User: The target is precorrin-2 dehydrogenase from the Terrabacteria group, possibly a single domain of it.

Target sequence: MTQNTPHFPLFVDLTGKRCVVVGGGPVAARRADVLARFGAAVTVVSPVWSGSAGNIQWLRRPYAPGDLDGAYLAIAATDRRDVNHRVGCDARALGIPVAVADRREECTFFFPAVCEGGGAVAGVISQEGTDHQRAAEAAKAIRTALEGLD

Starting nanobody sequence: EVQLVESGGGLVQPGGSLRLSCAASGFTISYREMSWVRQAPGKGLEWIGRINQRGFLVYNPSLKSLVTISRDNSKNTLYLQMNSLRAEDTATYYCARVRPYNSAEPYDELSNMDYWGQGTTVTVSS

Folding the sequences together gives this model.
Amino acid sequence: MTQNTPHFPLFVDLTGKRCVVVGGGPVAARRADVLARFGAAVTVVSPVWSGSAGNIQWLRRPYAPGDLDGAYLAIAATDRRDVNHRVGCDARALGIPVAVADRREECTFFFPAVCEGGGAVAGVISQEGTDHQRAAEAAKAIRTALEGLD
Amino acid sequence: EVQLVESGGGLVQPGGSLRLSCAASGFTISYREMSWVRQAPGKGLEWIGRINQRGFLVYNPSLKSLVTISRDNSKNTLYLQMNSLRAEDTATYYCARVRPYNSAEPYDELSNMDYWGQGTTVTVSS
């Protein structure tokens, strides 16, 4: 059933890559901001959005089939299980990496907590990929270590 | 140790321009996100804008037409160019270093600074 599968960390070049975030709540906003910080061309699909206006295109409507066309990766982060599931299925059918915020087994990659400072970039997930508090605690410790690099 | 030293403030007439400097020492300025903040007499802090490690700029929407932030990595110095100054722009202007980025923490334009300069005062008076 559920297995403790190791996940290898990679650093990828998102510059100019189309990344689609489905959802407009706090999780979606944070992930969209992280992707944009790293140069992605972010499209947010959601009826509501209160995130940054930076390098982000907002499609003010619900998710629809075809929204993932040409995407380098996708994020499902709505408050609706059925929408998140559909985004995951569509992404996997297209061979597009997807992180589904509310269901670990539907992910093809885990979206990390990201730290940057002192000339370094770090990403962290919990060992199982599902303990967001553990990942956040680790990220706080990492941020403190990065302060020491200056 | 880490120091941030602002300079370039002073008295300026309405409609004038000033360029403020923030000389950083004790760290490499391009390795950290940096911010400008101001405080008018008797008022709270007002965030002006920030520049990240890659040079991406974000401005307070209400100020973006008046200011330009830049960074000279070879001089380890941050700049704030201000144009078309008005009396309401009278304030103490601070540069501040932002703590290392952490995507897991809530963002707040004013709360994540780990070092502040002493400030430089700009007075816009007719």

Reply: All structures and binding outcomes here are computed predictions, not measurements.

User: Numbering each chain sequentially, does Phe56→Lys/Tyr101→Asp in the binder compromise binding relative to the starting design?

Reply: Yes, it is predicted to compromise it severely, so the start remains the incumbent, the best design so far. In that design, Tyr101 in CDR3 lies against target Arg37, Val114 and Glu116 and pairs its backbone with Glu116, while Phe56 in CDR2 grazes target Ala36 and Arg37. The mutant cannot be placed reliably, and neither substitution can be blamed alone.

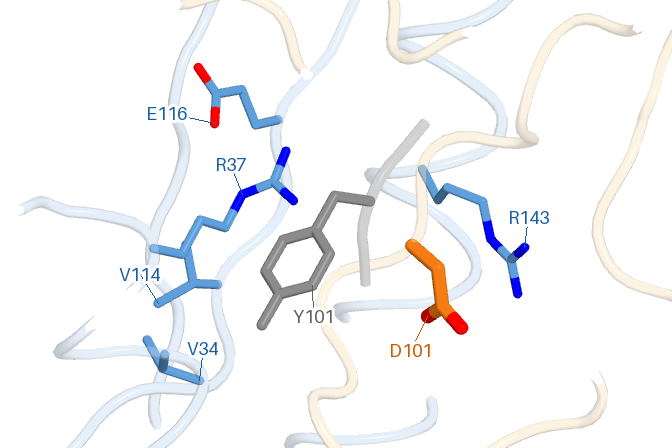
Tyr101→Asp laid onto the starting pose near target Arg37, Val114 and Glu116, with the old side chain gray, the new one orange and target residues blue. Dashes in these pictures mark polar contacts in a single prediction; some don't hold up in repeat predictions, and the text doesn't count them.

User: Might the Asn102→Asp mutant be expected to bind more poorly?

Reply: No; binding should be similar, and the incumbent stays. Both side chains sit against target Cys115, Ala139 and Arg143, consistent with their similar shapes. Binder Glu105 loses its contacts with target Lys140 and Arg143, perhaps offsetting any benefit from the new negative charge.

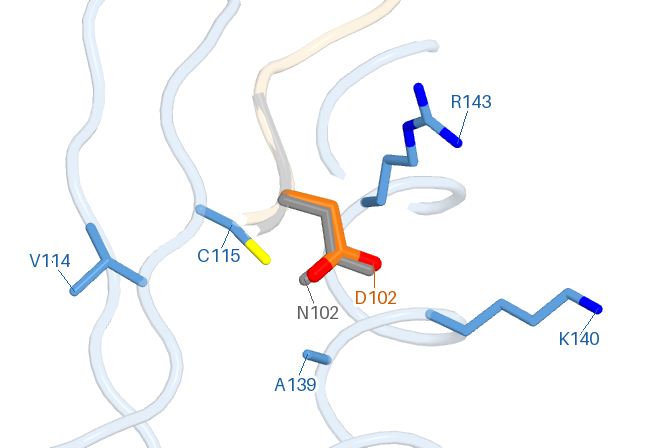
Asn102→Asp beside target Cys115, Ala139 and Arg143.

User: Predict the direction in which Pro100→Ala shifts affinity.

Reply: Upward; affinity likely rises, and this becomes the incumbent. Proline in CDR3 rests against Arg143, Leu146 and Glu147 on a target helix. Alanine keeps touching Arg143 and Glu147 and adds hydrogen bonds to both through its backbone. Unlike proline, it has a backbone NH to donate and more freedom to adjust, which plausibly helps. Binder Arg32 also gains a salt bridge to target Glu147.

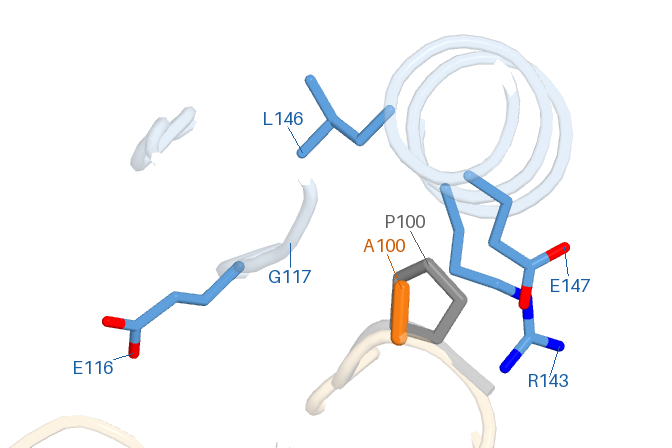
Pro100→Ala beside target Arg143, Leu146 and Glu147.

User: Does Arg54→Trp compromise binding relative to the incumbent?

Reply: Yes, the prediction is weaker binding, so Arg54 stays. This CDR2 arginine touches target Phe38 and forms a salt bridge with Glu116. Tryptophan contacts both and reaches target Val121, but cannot pair charges. The bridge seems worth more than the added bulk, even with the target's positive Arg37 nearby.

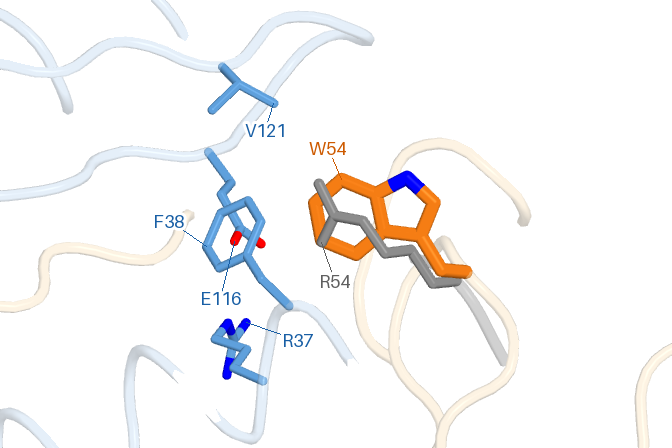
Arg54→Trp among target Arg37, Phe38, Glu116 and Val121.

User: Might Ser103→Phe be expected to weaken binding?

Reply: Yes, much poorer binding is expected, and serine is kept. Ser103 in CDR3 pairs backbones with target Val114 and makes a further hydrogen bond to that backbone. Phenylalanine keeps the pairing and reaches target Val34 and Arg37, but loses the further bond. A small hydroxyl side chain apparently suits this strand better.

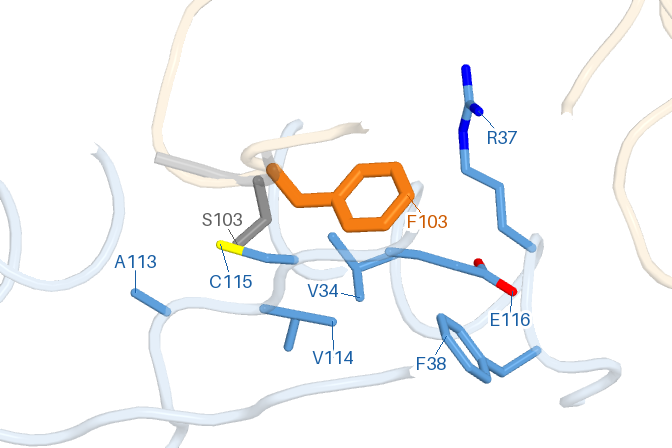
Ser103→Phe near target Val34, Arg37 and Val114.

User: Which way should Gln53→Arg/Arg99→Trp shift affinity?

Reply: Downward; affinity likely drops sharply, and the incumbent stands. Binder Gln53 hydrogen-bonds to target Arg37 and touches Glu116, while binder Arg99 forms a salt bridge with target Glu147. The mutant has no dependable docked structure. Repulsion from Arg37 and loss of the bridge are both plausible causes, but cannot be separated.

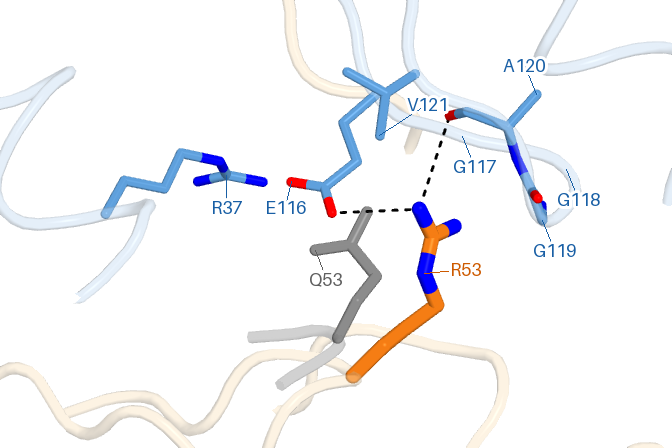
Gln53→Arg with target Arg37 and Glu116.

User: Does Arg99→Ile compromise binding?

Reply: Yes, it is predicted to, so Arg99 remains. Arginine lies along target Arg143 while pairing with Glu147, whereas the shorter, uncharged isoleucine hardly reaches either. Binder Ala100 also loses its hydrogen bond to Arg143. Length and positive charge both appear useful here.

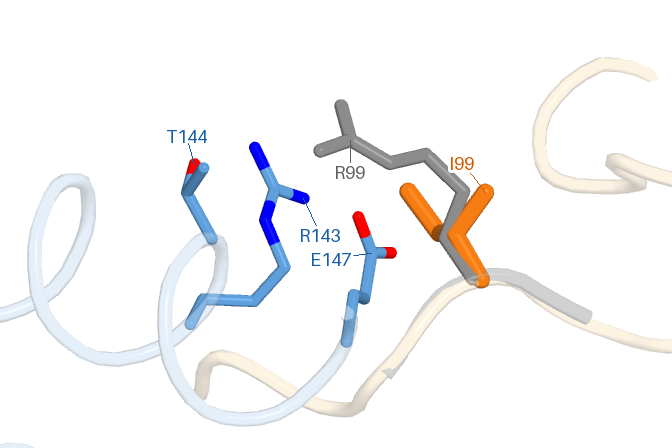
Arg99→Ile facing target Arg143 and Glu147.

User: Might the Ser103→Leu mutant bind more poorly?

Reply: Yes, far poorer binding is expected, and it is set aside. Leucine trades serine's hydrogen bonds with target Val114 for contacts with target Arg30, Val34, Phe111 and Ala113, including a backbone hydrogen bond to Arg30. As with phenylalanine, hydrophobic bulk seems a poor replacement for serine's polar fit.

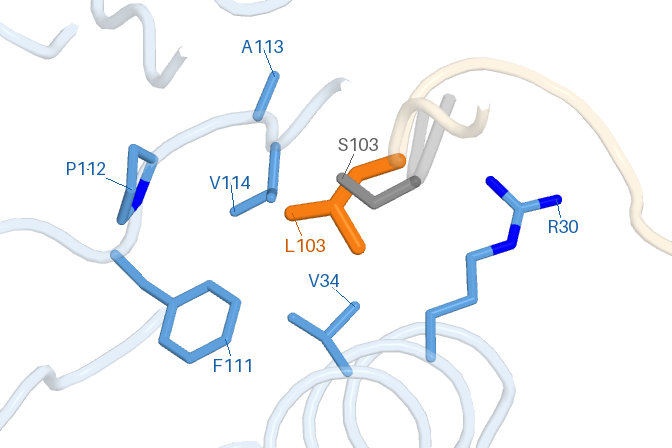
Ser103→Leu among target Arg30, Val34, Phe111 and Val114.

User: Predict how Ala100→Val/Tyr101→Val shifts affinity.

Reply: Downward; affinity likely drops, so neither is kept. Val100 touches more of the target, adding Glu116, Gly117 and Leu146, but loses the hydrogen bond to Arg143. Val101 retains backbone pairing with target Glu116 but lacks tyrosine's packing against Val114 and Glu116. Either substitution could be responsible.

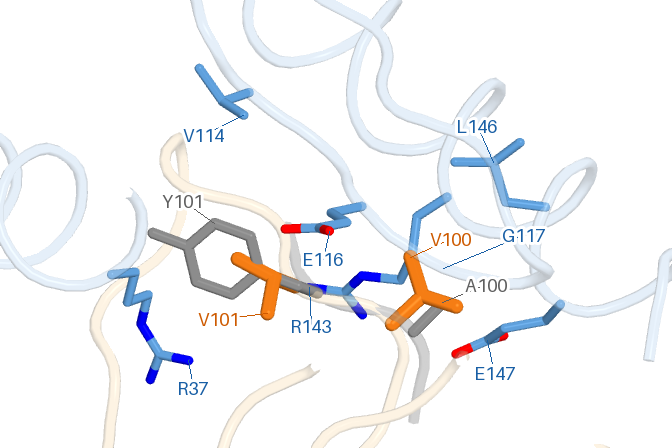
Ala100→Val/Tyr101→Val with target Arg37, Glu116, Arg143 and Glu147.

User: Does Tyr101→Trp compromise binding relative to the incumbent?

Reply: Yes, modelled binding weakens, and tyrosine stays. Tryptophan preserves the backbone pairing and the contacts with target Arg37 and Val114, but leans on Val34 in place of Glu116. Binder Gln53 also loses its hydrogen bond to Arg37, suggesting that the larger ring unsettles its surroundings.

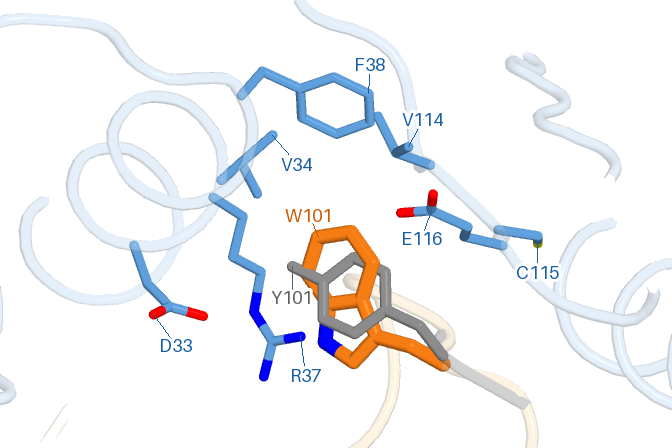
Tyr101→Trp among target Val34, Arg37, Val114 and Glu116.

User: Would you expect poorer binding from Phe56→Glu?

Reply: Yes, much poorer binding is expected, so the incumbent holds. Its Phe56 rests on target Arg37 and Gly39, while the mutant yields no trustworthy binding arrangement. Despite the nearby arginine, this spot may prefer a nonpolar side chain, though there are no new contacts to confirm that.

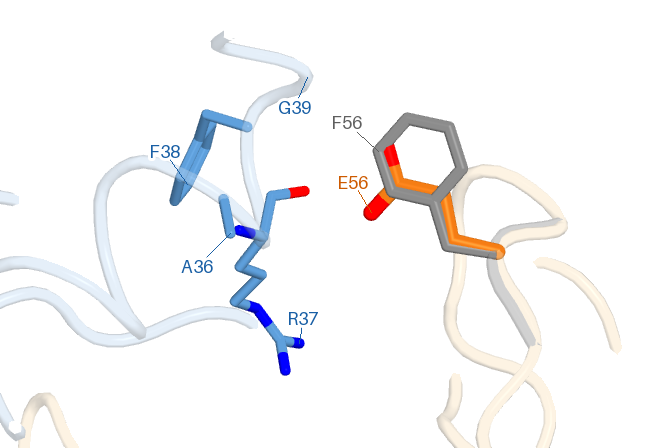
Phe56→Glu laid onto the incumbent's pose near target Arg37 and Gly39.

User: In which direction should Asp114→Leu move affinity?

Reply: Upward; affinity likely rises, making this the incumbent. Binder Asp114 in CDR3 sits near the similarly negative target Glu147, and leucine replaces that repulsion with packing. Binder Arg32 gains hydrogen bonds to the backbone of target Leu146 and Glu147, and binder Tyr31 pairs backbones with target Gly118. These gains apparently outweigh the lost salt bridges from binder Arg32 and Arg97 to target Asp150.

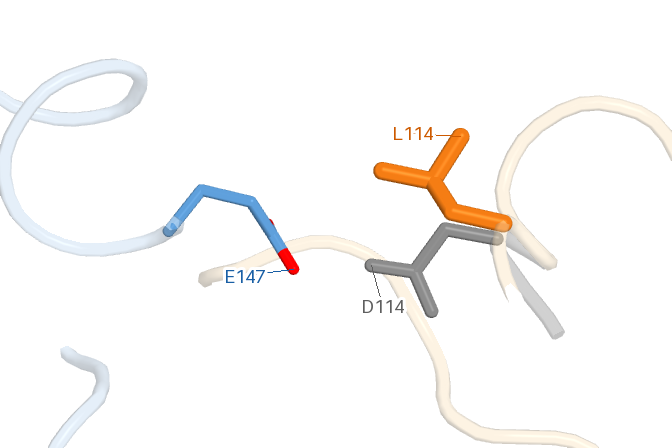
Asp114→Leu beside target Glu147.

User: Does Phe56→Ile compromise binding?

Reply: No, it is predicted to match the incumbent, which stays. Isoleucine keeps the contact with target Arg37 but not Gly39, and binder Asn52 gains a hydrogen bond to the Arg37 backbone. The aromatic ring appears dispensable.

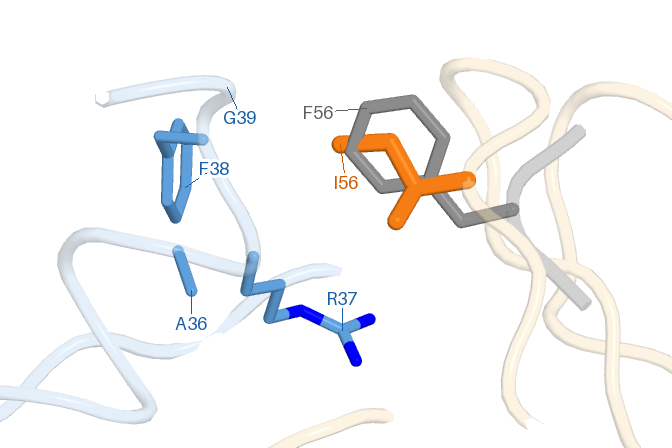
Phe56→Ile near target Arg37 and Gly39.

User: Might Phe56→Leu/Ser103→Pro be expected to bind more poorly?

Reply: Yes, poorer binding is expected, and both are dropped. Leu56 makes no lasting target contact. Pro103, with neither a backbone NH nor a hydroxyl, loses the hydrogen bonds to target Val114 and touches Val34 instead. Both losses could contribute.

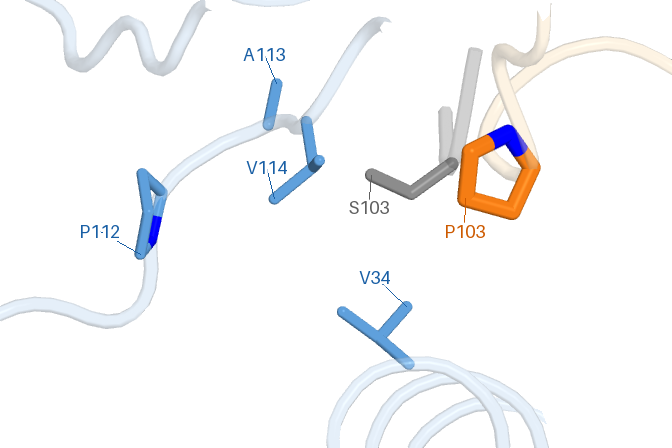
Ser103→Pro near target Val34 and Val114.

User: Predict the direction in which Leu57→Thr shifts affinity.

Reply: Neither direction; affinity is likely unchanged, and Leu57 stays. Neither residue engages the target consistently from this CDR2 position, which probably explains the indifference.

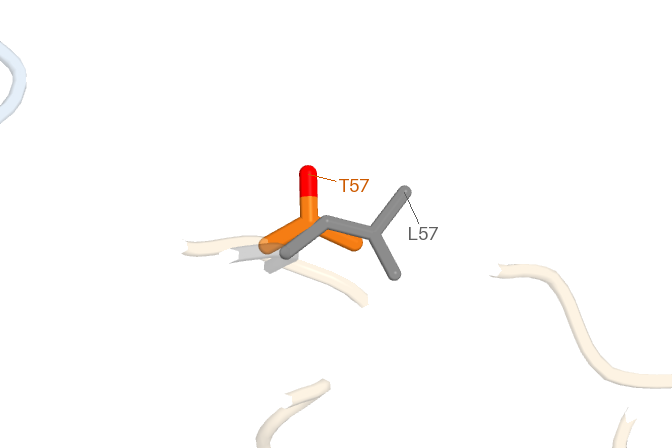
Leu57→Thr, with no target residue close enough to draw.

User: Does Phe56→Ile/Met113→Leu compromise binding relative to the incumbent?

Reply: No, it is a predicted improvement and becomes the incumbent. Ile56 only brushes the target around Arg37 and Gly39, where phenylalanine rested. Binder Asn52 gains a hydrogen bond to the Arg37 backbone, and the binder's Leu57 backbone gains one to target Asn55. Since Phe56→Ile alone is neutral, Leu113 seems to matter, by itself or with Ile56. Neither methionine nor leucine at that CDR3 position holds a target contact, so direct contacts do not explain its role.

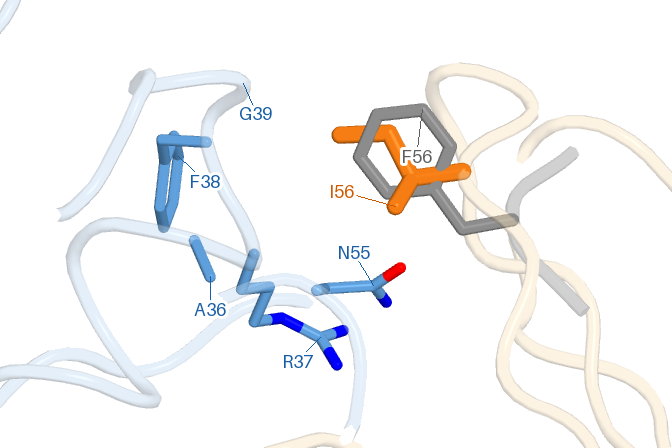
Phe56→Ile with target Ala36, Arg37, Gly39 and Asn55.

User: Might the Gly26→Leu/Tyr115→Phe mutant bind more poorly?

Reply: Yes, poorer binding is expected, so the incumbent stays. Binder position 26 in CDR1 skims target Asp150 either way, and Phe115 loses tyrosine's faint contact with target Glu147. The effect may be indirect, as binder Arg32 loses its hydrogen bonds to target Leu146 and Glu147. Neither substitution is tested alone.

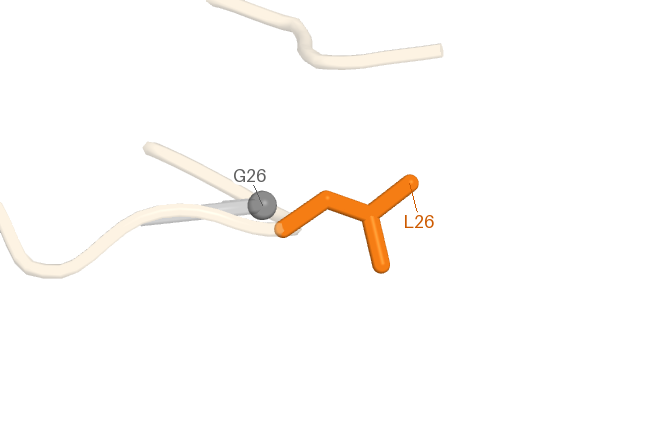
Gly26→Leu, with no target residue close enough to draw.

User: Which design is best overall?

Reply: The one carrying Phe56→Ile/Pro100→Ala/Met113→Leu/Asp114→Leu, which is predicted to bind far better than the start and has a confidently modelled interface.

Its sequence is: EVQLVESGGGLVQPGGSLRLSCAASGFTISYREMSWVRQAPGKGLEWIGRINQRGILVYNPSLKSLVTISRDNSKNTLYLQMNSLRAEDTATYYCARVRAYNSAEPYDELSNLLYWGQGTTVTVSS

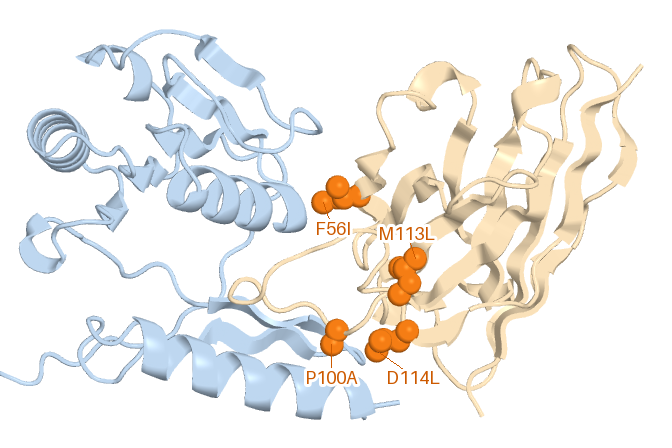
The whole final complex, with the target pale blue, the binder pale orange and side chains that differ from the start as orange spheres.

User: What does this target want from a binder?

Reply: The predictions favor a CDR3 that pairs with the target strand at Val114 and Glu116, using tyrosine at binder position 101 and a small, polar serine at 103. Against the target helix bearing Arg143 and Glu147, they favor alanine over proline at binder position 100, a long, positive arginine at 99, and leucine over aspartate at 114. Binder Arg32 also grips the end of that helix.

In CDR2, they favor Arg54 pairing with target Glu116, while binder Gln53 and CDR1's Glu33 engage target Arg37. Binder position 56 accepts nonpolar phenylalanine or isoleucine, and does best as isoleucine together with Leu113.

They argue against bulky hydrophobic residues at binder position 103, tryptophan at 101, glutamate at 56, and trading the salt bridges at 54 or 99 for hydrophobic side chains. Touching more of the target does not reliably improve predicted binding when it costs a well-placed hydrogen bond or charge pair.